Researcher: The target is acetolactate synthase from Massilia, possibly one domain of it: MNDPHLPLRFSVPKTATLDTLEAVLAIARRGGLHLAALELDSSAAHDTVFLKLRALEPDLLDLFMTRLHNVIEIIDICPLPEKVARMHVA

The starting nanobody is: QVQLVESGGGLVQAGGSLRLSCAASGYTDDIHVMGWYRQAPGKERELVAGIFTRIGFTYYADSVKGRFTISRDNAKNTVYLQMNSLKPEDTAVYYCAALLSYRSPTLYWGQGTQVTVSS

Modeller: All structures and binding outcomes here are computed predictions, not assay measurements.

Researcher: Numbering each chain sequentially, binder V33 in CDR1 touches target P79 and L80, and F57 in CDR2 touches target M65 and H69. Does V33F+F57I hurt or help binding?

Modeller: It helps in the prediction, and becomes the reference. F33 keeps target P79 and I57 keeps target H69. The pose shifts, bringing binder L47 and F52 against target C78 but costing framework hydrogen bonds. Better nonpolar packing may explain the gain, though neither replacement can be credited alone.

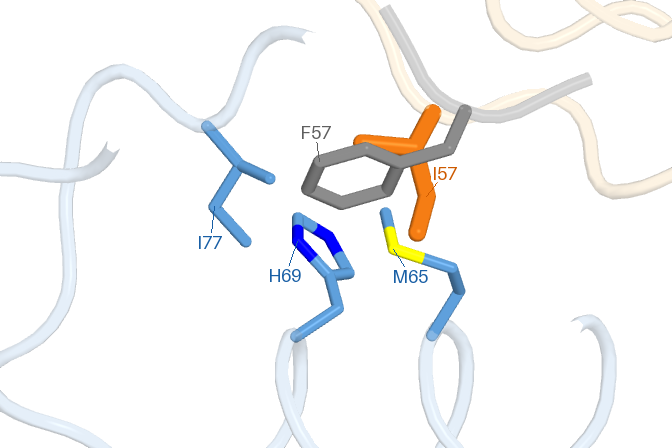
F57I near target M65, H69 and I77, with the old side chain gray, the new orange and target residues blue. Each close-up shows one of several predicted models, with close polar atoms joined by dashes; some don't hold up in repeat predictions, and the text doesn't count them.

Researcher: Binder F52 in CDR2 touches target M65 and I77 through P79. Y102 in CDR3 nestles among target P4, L6, P58 and L61, hydrogen-bonding to H5 and D62. Where does F52L+Y102Q land relative to the reference?

Modeller: Far below it, as modelled. The pose shifts, L52 retains only target M65, and Q102 merely grazes the N-terminal stretch. The aromatic rings probably fill space these smaller side chains cannot.

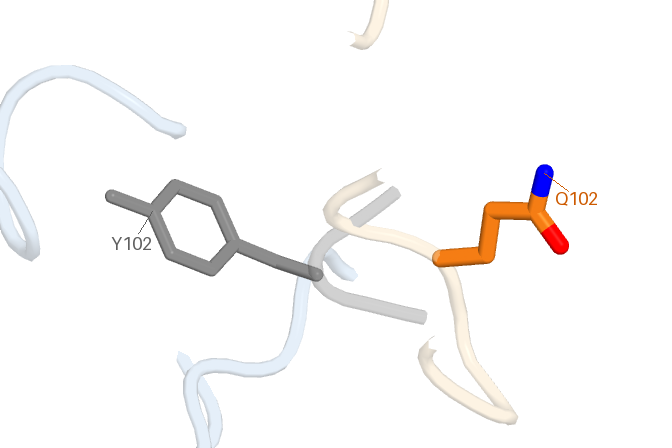
Y102Q, with the old binder laid onto the new pose and no target residue close enough to draw.

Researcher: Binder I57 touches target H69; Y59 in CDR2 meets target D76 and C78 and hydrogen-bonds to R9; R103 in CDR3 hydrogen-bonds to target N2 and touches P4. Does I57N+Y59S+R103H hold on more tightly?

Modeller: Seemingly yes, by prediction, so it becomes the reference. S59 hydrogen-bonds to the target's I77 backbone, while N57 and H103 keep their target partners. In the shifted pose, binder Y37 bonds to the target's P79 backbone, though binder K65 loses its salt bridge to target D76. Small serine may let this stretch approach more closely.

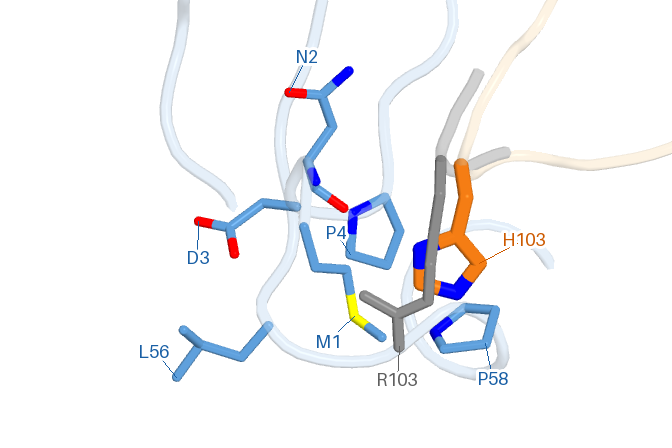
R103H beside target N2, D3, P4 and P58.

Researcher: Binder F33 rests on target P79, T58 in CDR2 grazes target H69, and H103 meets target N2 and P4. With F33S+T58R+H103G, would binding suffer?

Modeller: Yes, predicted binding suffers greatly. No reliable pose emerges, so lost ring packing at binder positions 33 and 103 is only a possible cause.

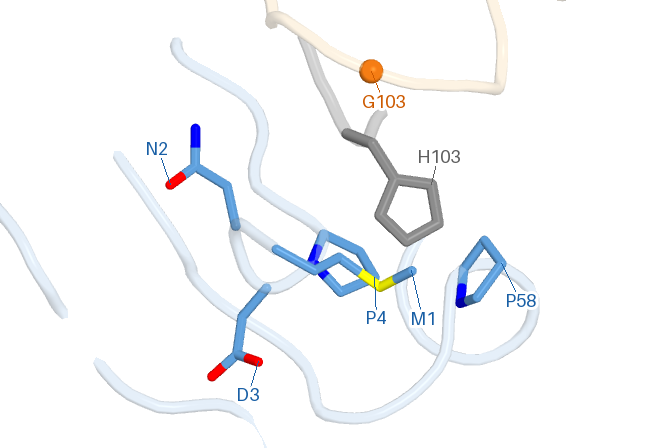
H103G laid onto the earlier design's pose, near target N2, P4 and P58.

Researcher: Binder S59 bonds to the target's I77 backbone, and L107 in CDR3 touches target P79. Does S59T+L107Y send binding up, down or leave it flat?

Modeller: Sharply down in the prediction, with no dependable placement. Both replacements add bulk, which might crowd this stretch of the target.

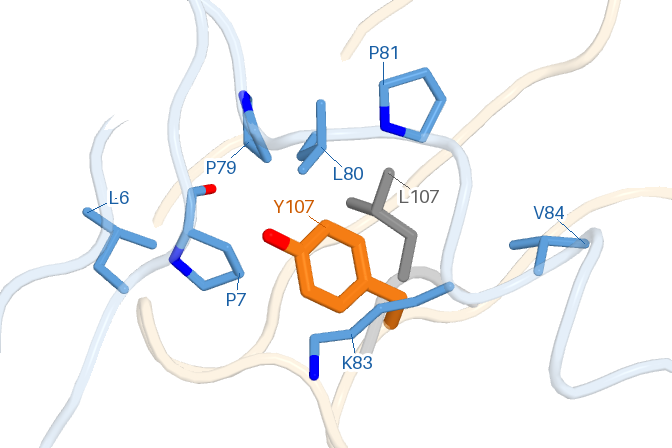
L107Y laid onto the earlier design's pose, near target P7, P79 and P81.

Researcher: Binder F33 covers target P79, and Y102 lies between target P4, L6, L61 and D62. Would F33L+Y102R help or hurt the interaction?

Modeller: It is predicted to hurt badly, leaving the new contacts uncertain. Arginine might pair with target D62, but seems poorly suited to the nonpolar residues nearby.

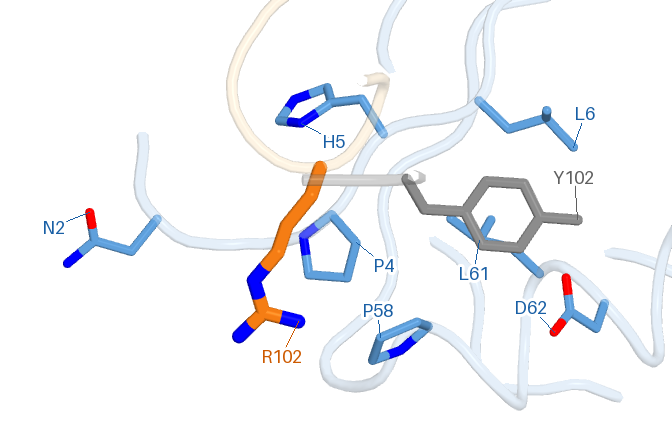
Y102R among target P4, L6, L61 and D62.

Researcher: Binder N57 touches target H69, while H103 bonds to the target's N2 backbone and touches P4. Does N57I+H103R hurt or help?

Modeller: It helps predicted binding and becomes the reference. I57 adds target T66, and R103 adds target P58 and a bond from its own backbone to N2, so broader packing may be responsible. This variant differs from V33F+F57I only by Y59S, which points to the serine as a gain in itself.

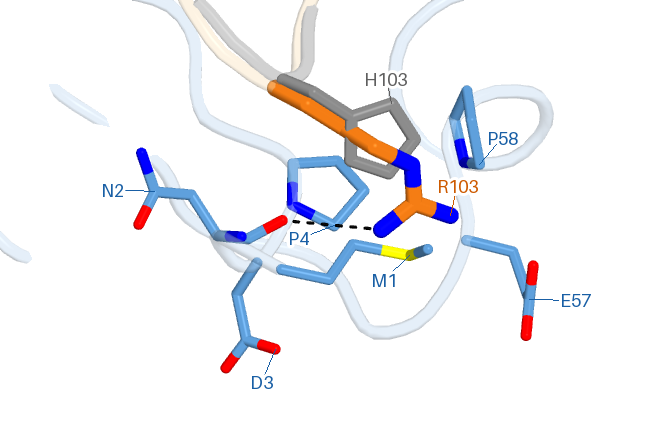
H103R near target N2, P4, E57 and P58.

Researcher: Binder I55 in CDR2 lies against target D62 and M65, and Y102 hydrogen-bonds to that same aspartate. Where does I55D+Y102L land against the reference?

Modeller: Far below it in the prediction, without a trustworthy pose. D55 may repel target D62, and leucine lacks tyrosine's hydrogen-bonding hydroxyl.

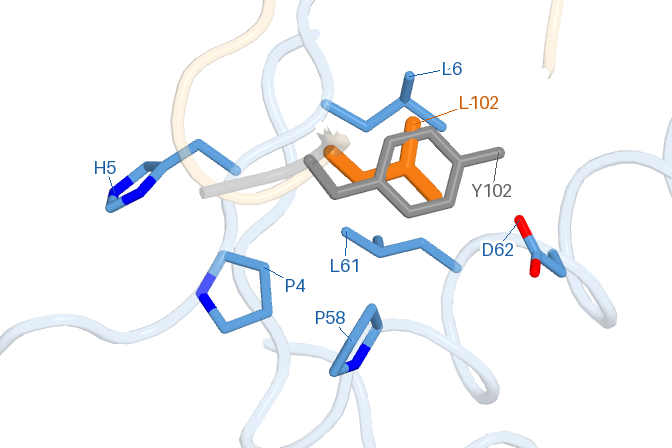
Y102L among target P4, L6, L61 and D62.

Researcher: Binder F33 touches target P79, R103 meets target N2, P4 and P58, and S104 has no lasting contact. Does F33I+R103Y+S104D grip more tightly?

Modeller: Seemingly not; its modelled grip loosens. I33 adds target L80, Y103 touches target D3, P4 and P58 without bonding to N2, and D104 stays unengaged. The pose shifts, moving binder Y37 toward target P81 and V84. The new packing apparently fails to repay the lost N2 bonds.

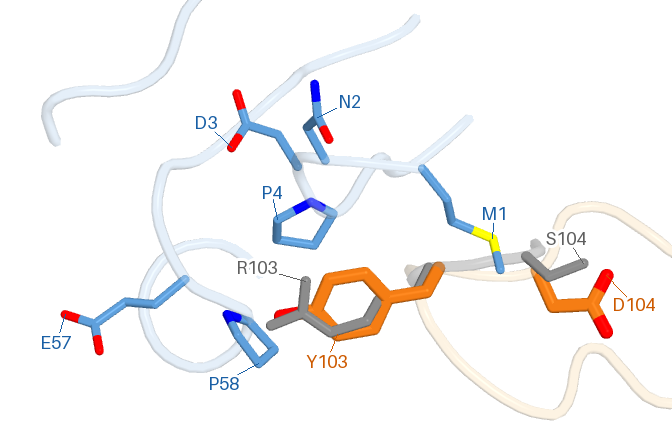
R103Y+S104D near target N2, D3, P4 and P58.

Researcher: Binder F52 spans target M65 and P79, and Y102 fits against target L6, L61 and D62. Would binding suffer with F52I+Y102W?

Modeller: Yes, severely, by prediction, and no clear pose forms. Tryptophan may be too large where tyrosine fits, but losing the F52 ring could equally be responsible.

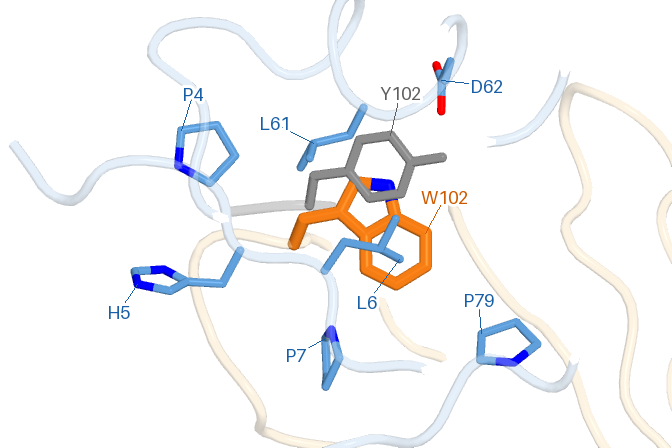
Y102W among target P4, L6, L61 and D62.

Researcher: Binder S59 bonds to target I77, R103 bonds to target N2, and L107 touches target P79 and P81. Up, down or flat for S59G+R103K+L107F?

Modeller: Predicted binding goes far down, with the placement unresolved. Lysine preserves the charge, but may not reproduce arginine's hydrogen bonding, and glycine removes serine's hydroxyl altogether.

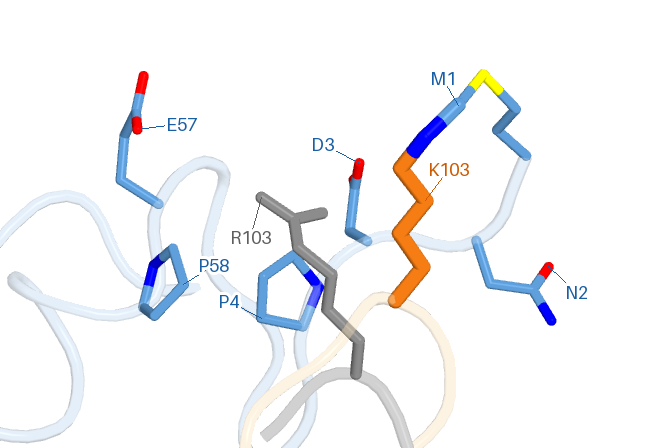
R103K near target N2, P4, E57 and P58.

Researcher: Binder F33 sits on target P79, and I55 on target D62 and M65. Would F33G+I55L help or hurt?

Modeller: It is expected to hurt greatly, and no credible pose shows why. Deleting the ring is the more drastic change, though leucine's different branching could also matter.

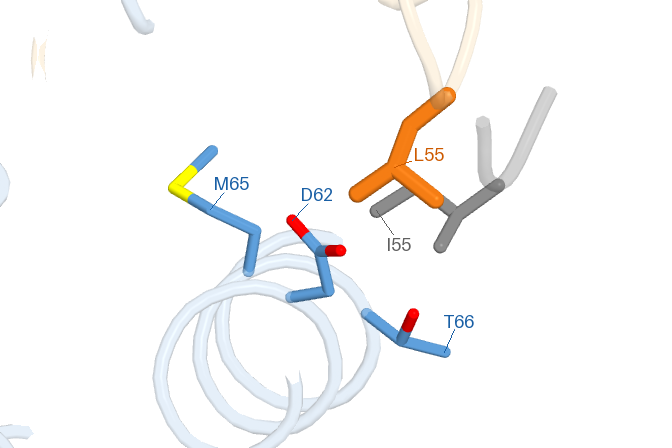
I55L beside target D62, M65 and T66.

Researcher: Binder R103 engages target N2, P4 and P58, and L107 lies across target P79 and P81. Does R103F+L107P hurt or help binding?

Modeller: It hurts heavily in the prediction. F103 touches target D3, P4 and P58 but makes no bond to N2, and P107 keeps only target P81. Losing polar anchoring and proline packing together probably explains the drop.

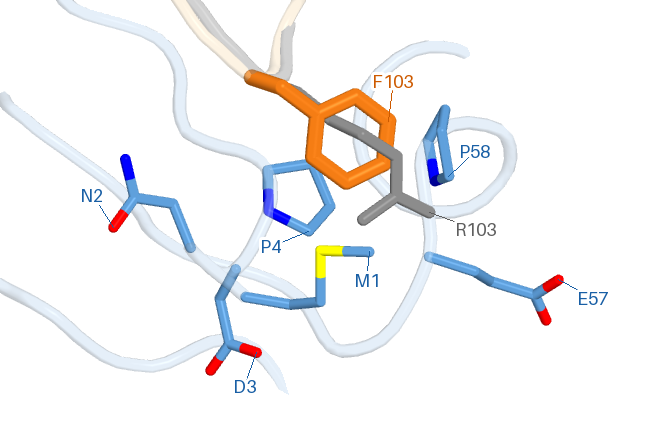
R103F near target N2, D3, P4 and P58.

Researcher: Binder F33 again contacts target P79, and I55 the target helix at D62 and M65. Where does F33R+I55Y land?

Modeller: Far below the reference, as computed, with no settled pose. Charge beside the proline and extra bulk against the helix are both plausible costs.

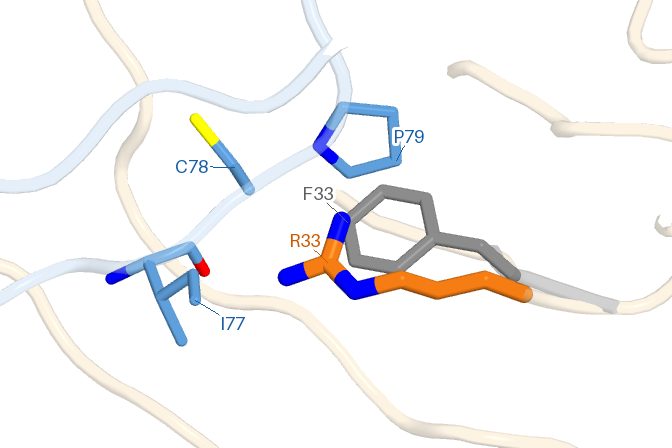
F33R laid onto the earlier design's pose, beside target I77, C78 and P79.

Researcher: Binder F33 and F52 share target P79, while R103 bonds to target N2. Does F33I+F52I+R103Q hold more tightly?

Modeller: Seemingly not; its predicted grip loosens drastically, and its contacts cannot be assigned. Aromatic faces stack well on proline, which isoleucines may fail to imitate.

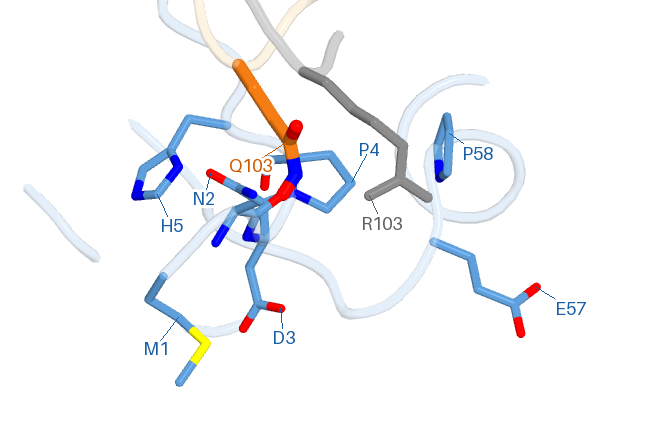
R103Q near target N2, P4 and P58.

Researcher: Binder L99 in CDR3 bridges target L6 and P79, and R103 meets target N2, P4 and P58. Would binding suffer with L99R+R103D?

Modeller: Yes, modelled binding suffers greatly, with no convincing pose. R99 may force charge into a nonpolar patch, while D103 could be repelled by target D3 and E57.

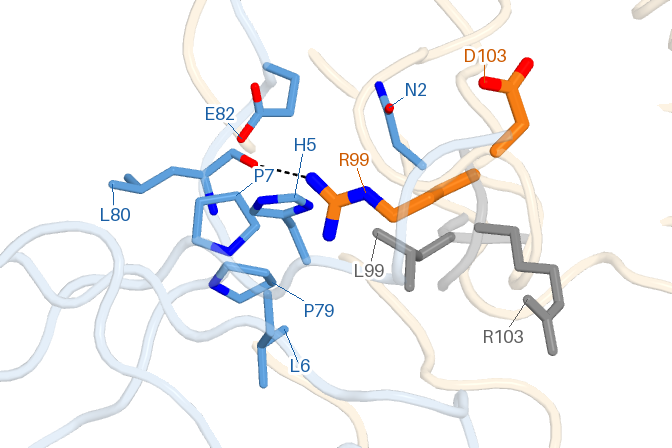
L99R+R103D with target N2, L6, P7 and P79.

Researcher: Binder H32 in CDR1 brushes target D62, R103 bonds to target N2, and P105 in CDR3 touches target H5 and P7. Up, down or flat for H32W+R103Y+P105L?

Modeller: Down, in the prediction. W32 gains target L6 and P79, and L105 makes backbone bonds with target E82 and K83. However, Y103 lacks the side-chain bond to target N2, and binder Y37 and L47 lose contacts along target D76 to P79. Those losses may outweigh the gains.

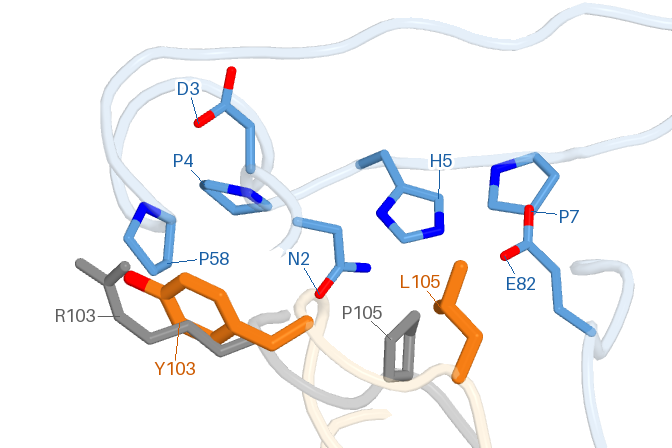
R103Y+P105L near target N2, H5, P7 and E82.

Researcher: Binder I57 touches target T66 and H69, L99 target L6 and P79, and P105 target H5 and P7. Would I57L+L99E+P105D help or hurt?

Modeller: It is predicted to hurt badly. L57 loses target T66, E99 loses target L6, and D105 trades packing for a hydrogen bond to target H5. Carboxylates seem poor substitutes for this nonpolar contact.

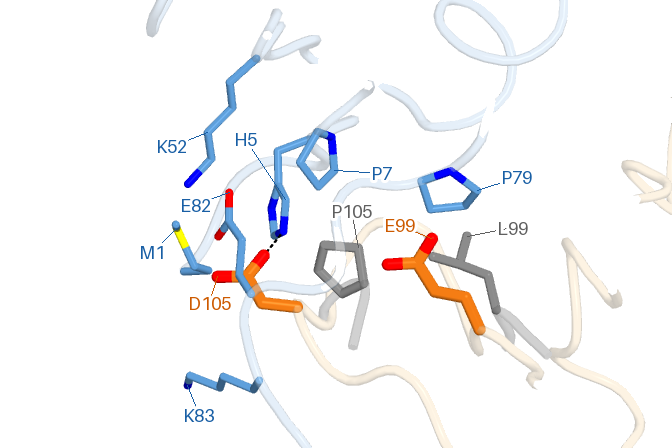
L99E+P105D near target H5, P7 and P79.

Researcher: Which design is best overall?

Modeller: The one carrying V33F+F57I+Y59S, predicted to bind far better than the start, with a confidently modelled interface: QVQLVESGGGLVQAGGSLRLSCAASGYTDDIHFMGWYRQAPGKERELVAGIFTRIGITSYADSVKGRFTISRDNAKNTVYLQMNSLKPEDTAVYYCAALLSYRSPTLYWGQGTQVTVSS

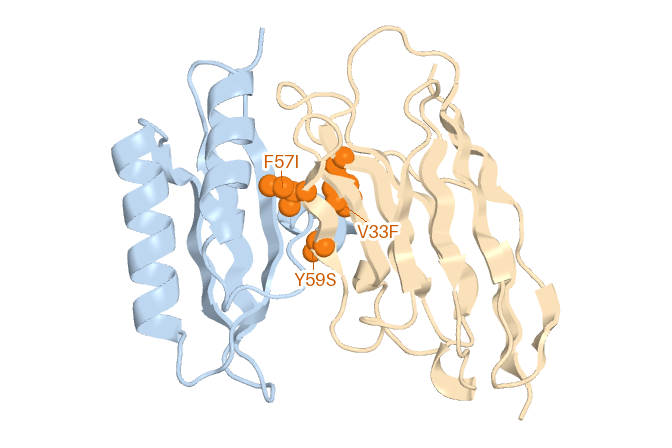
The final complex, with the target pale blue, the binder pale orange and side chains differing from the start as orange spheres.

Researcher: What does this target want from a binder?

Modeller: The predictions favor nonpolar cover for target P79, from the binder's aromatic F33 and F52 and its leucines L99 and L107. Nearby, they favor a small hydroxyl side chain, binder S59, against the target's I77 backbone, with framework Y37 and L47 on target C78. Along the target helix, binder I55 and I57 supply branched packing, and the unvaried R54 forms salt bridges with target D59 and D62. In CDR3, Y102 combines ring packing with a hydrogen bond to target D62, and R103 holds target N2.

They disfavor charge at binder position 99, shrinking F33 or F52, replacing Y102, and giving up the side-chain bond to target N2 for extra packing. Because these replacements come in combinations, each warning about a single position remains an inference.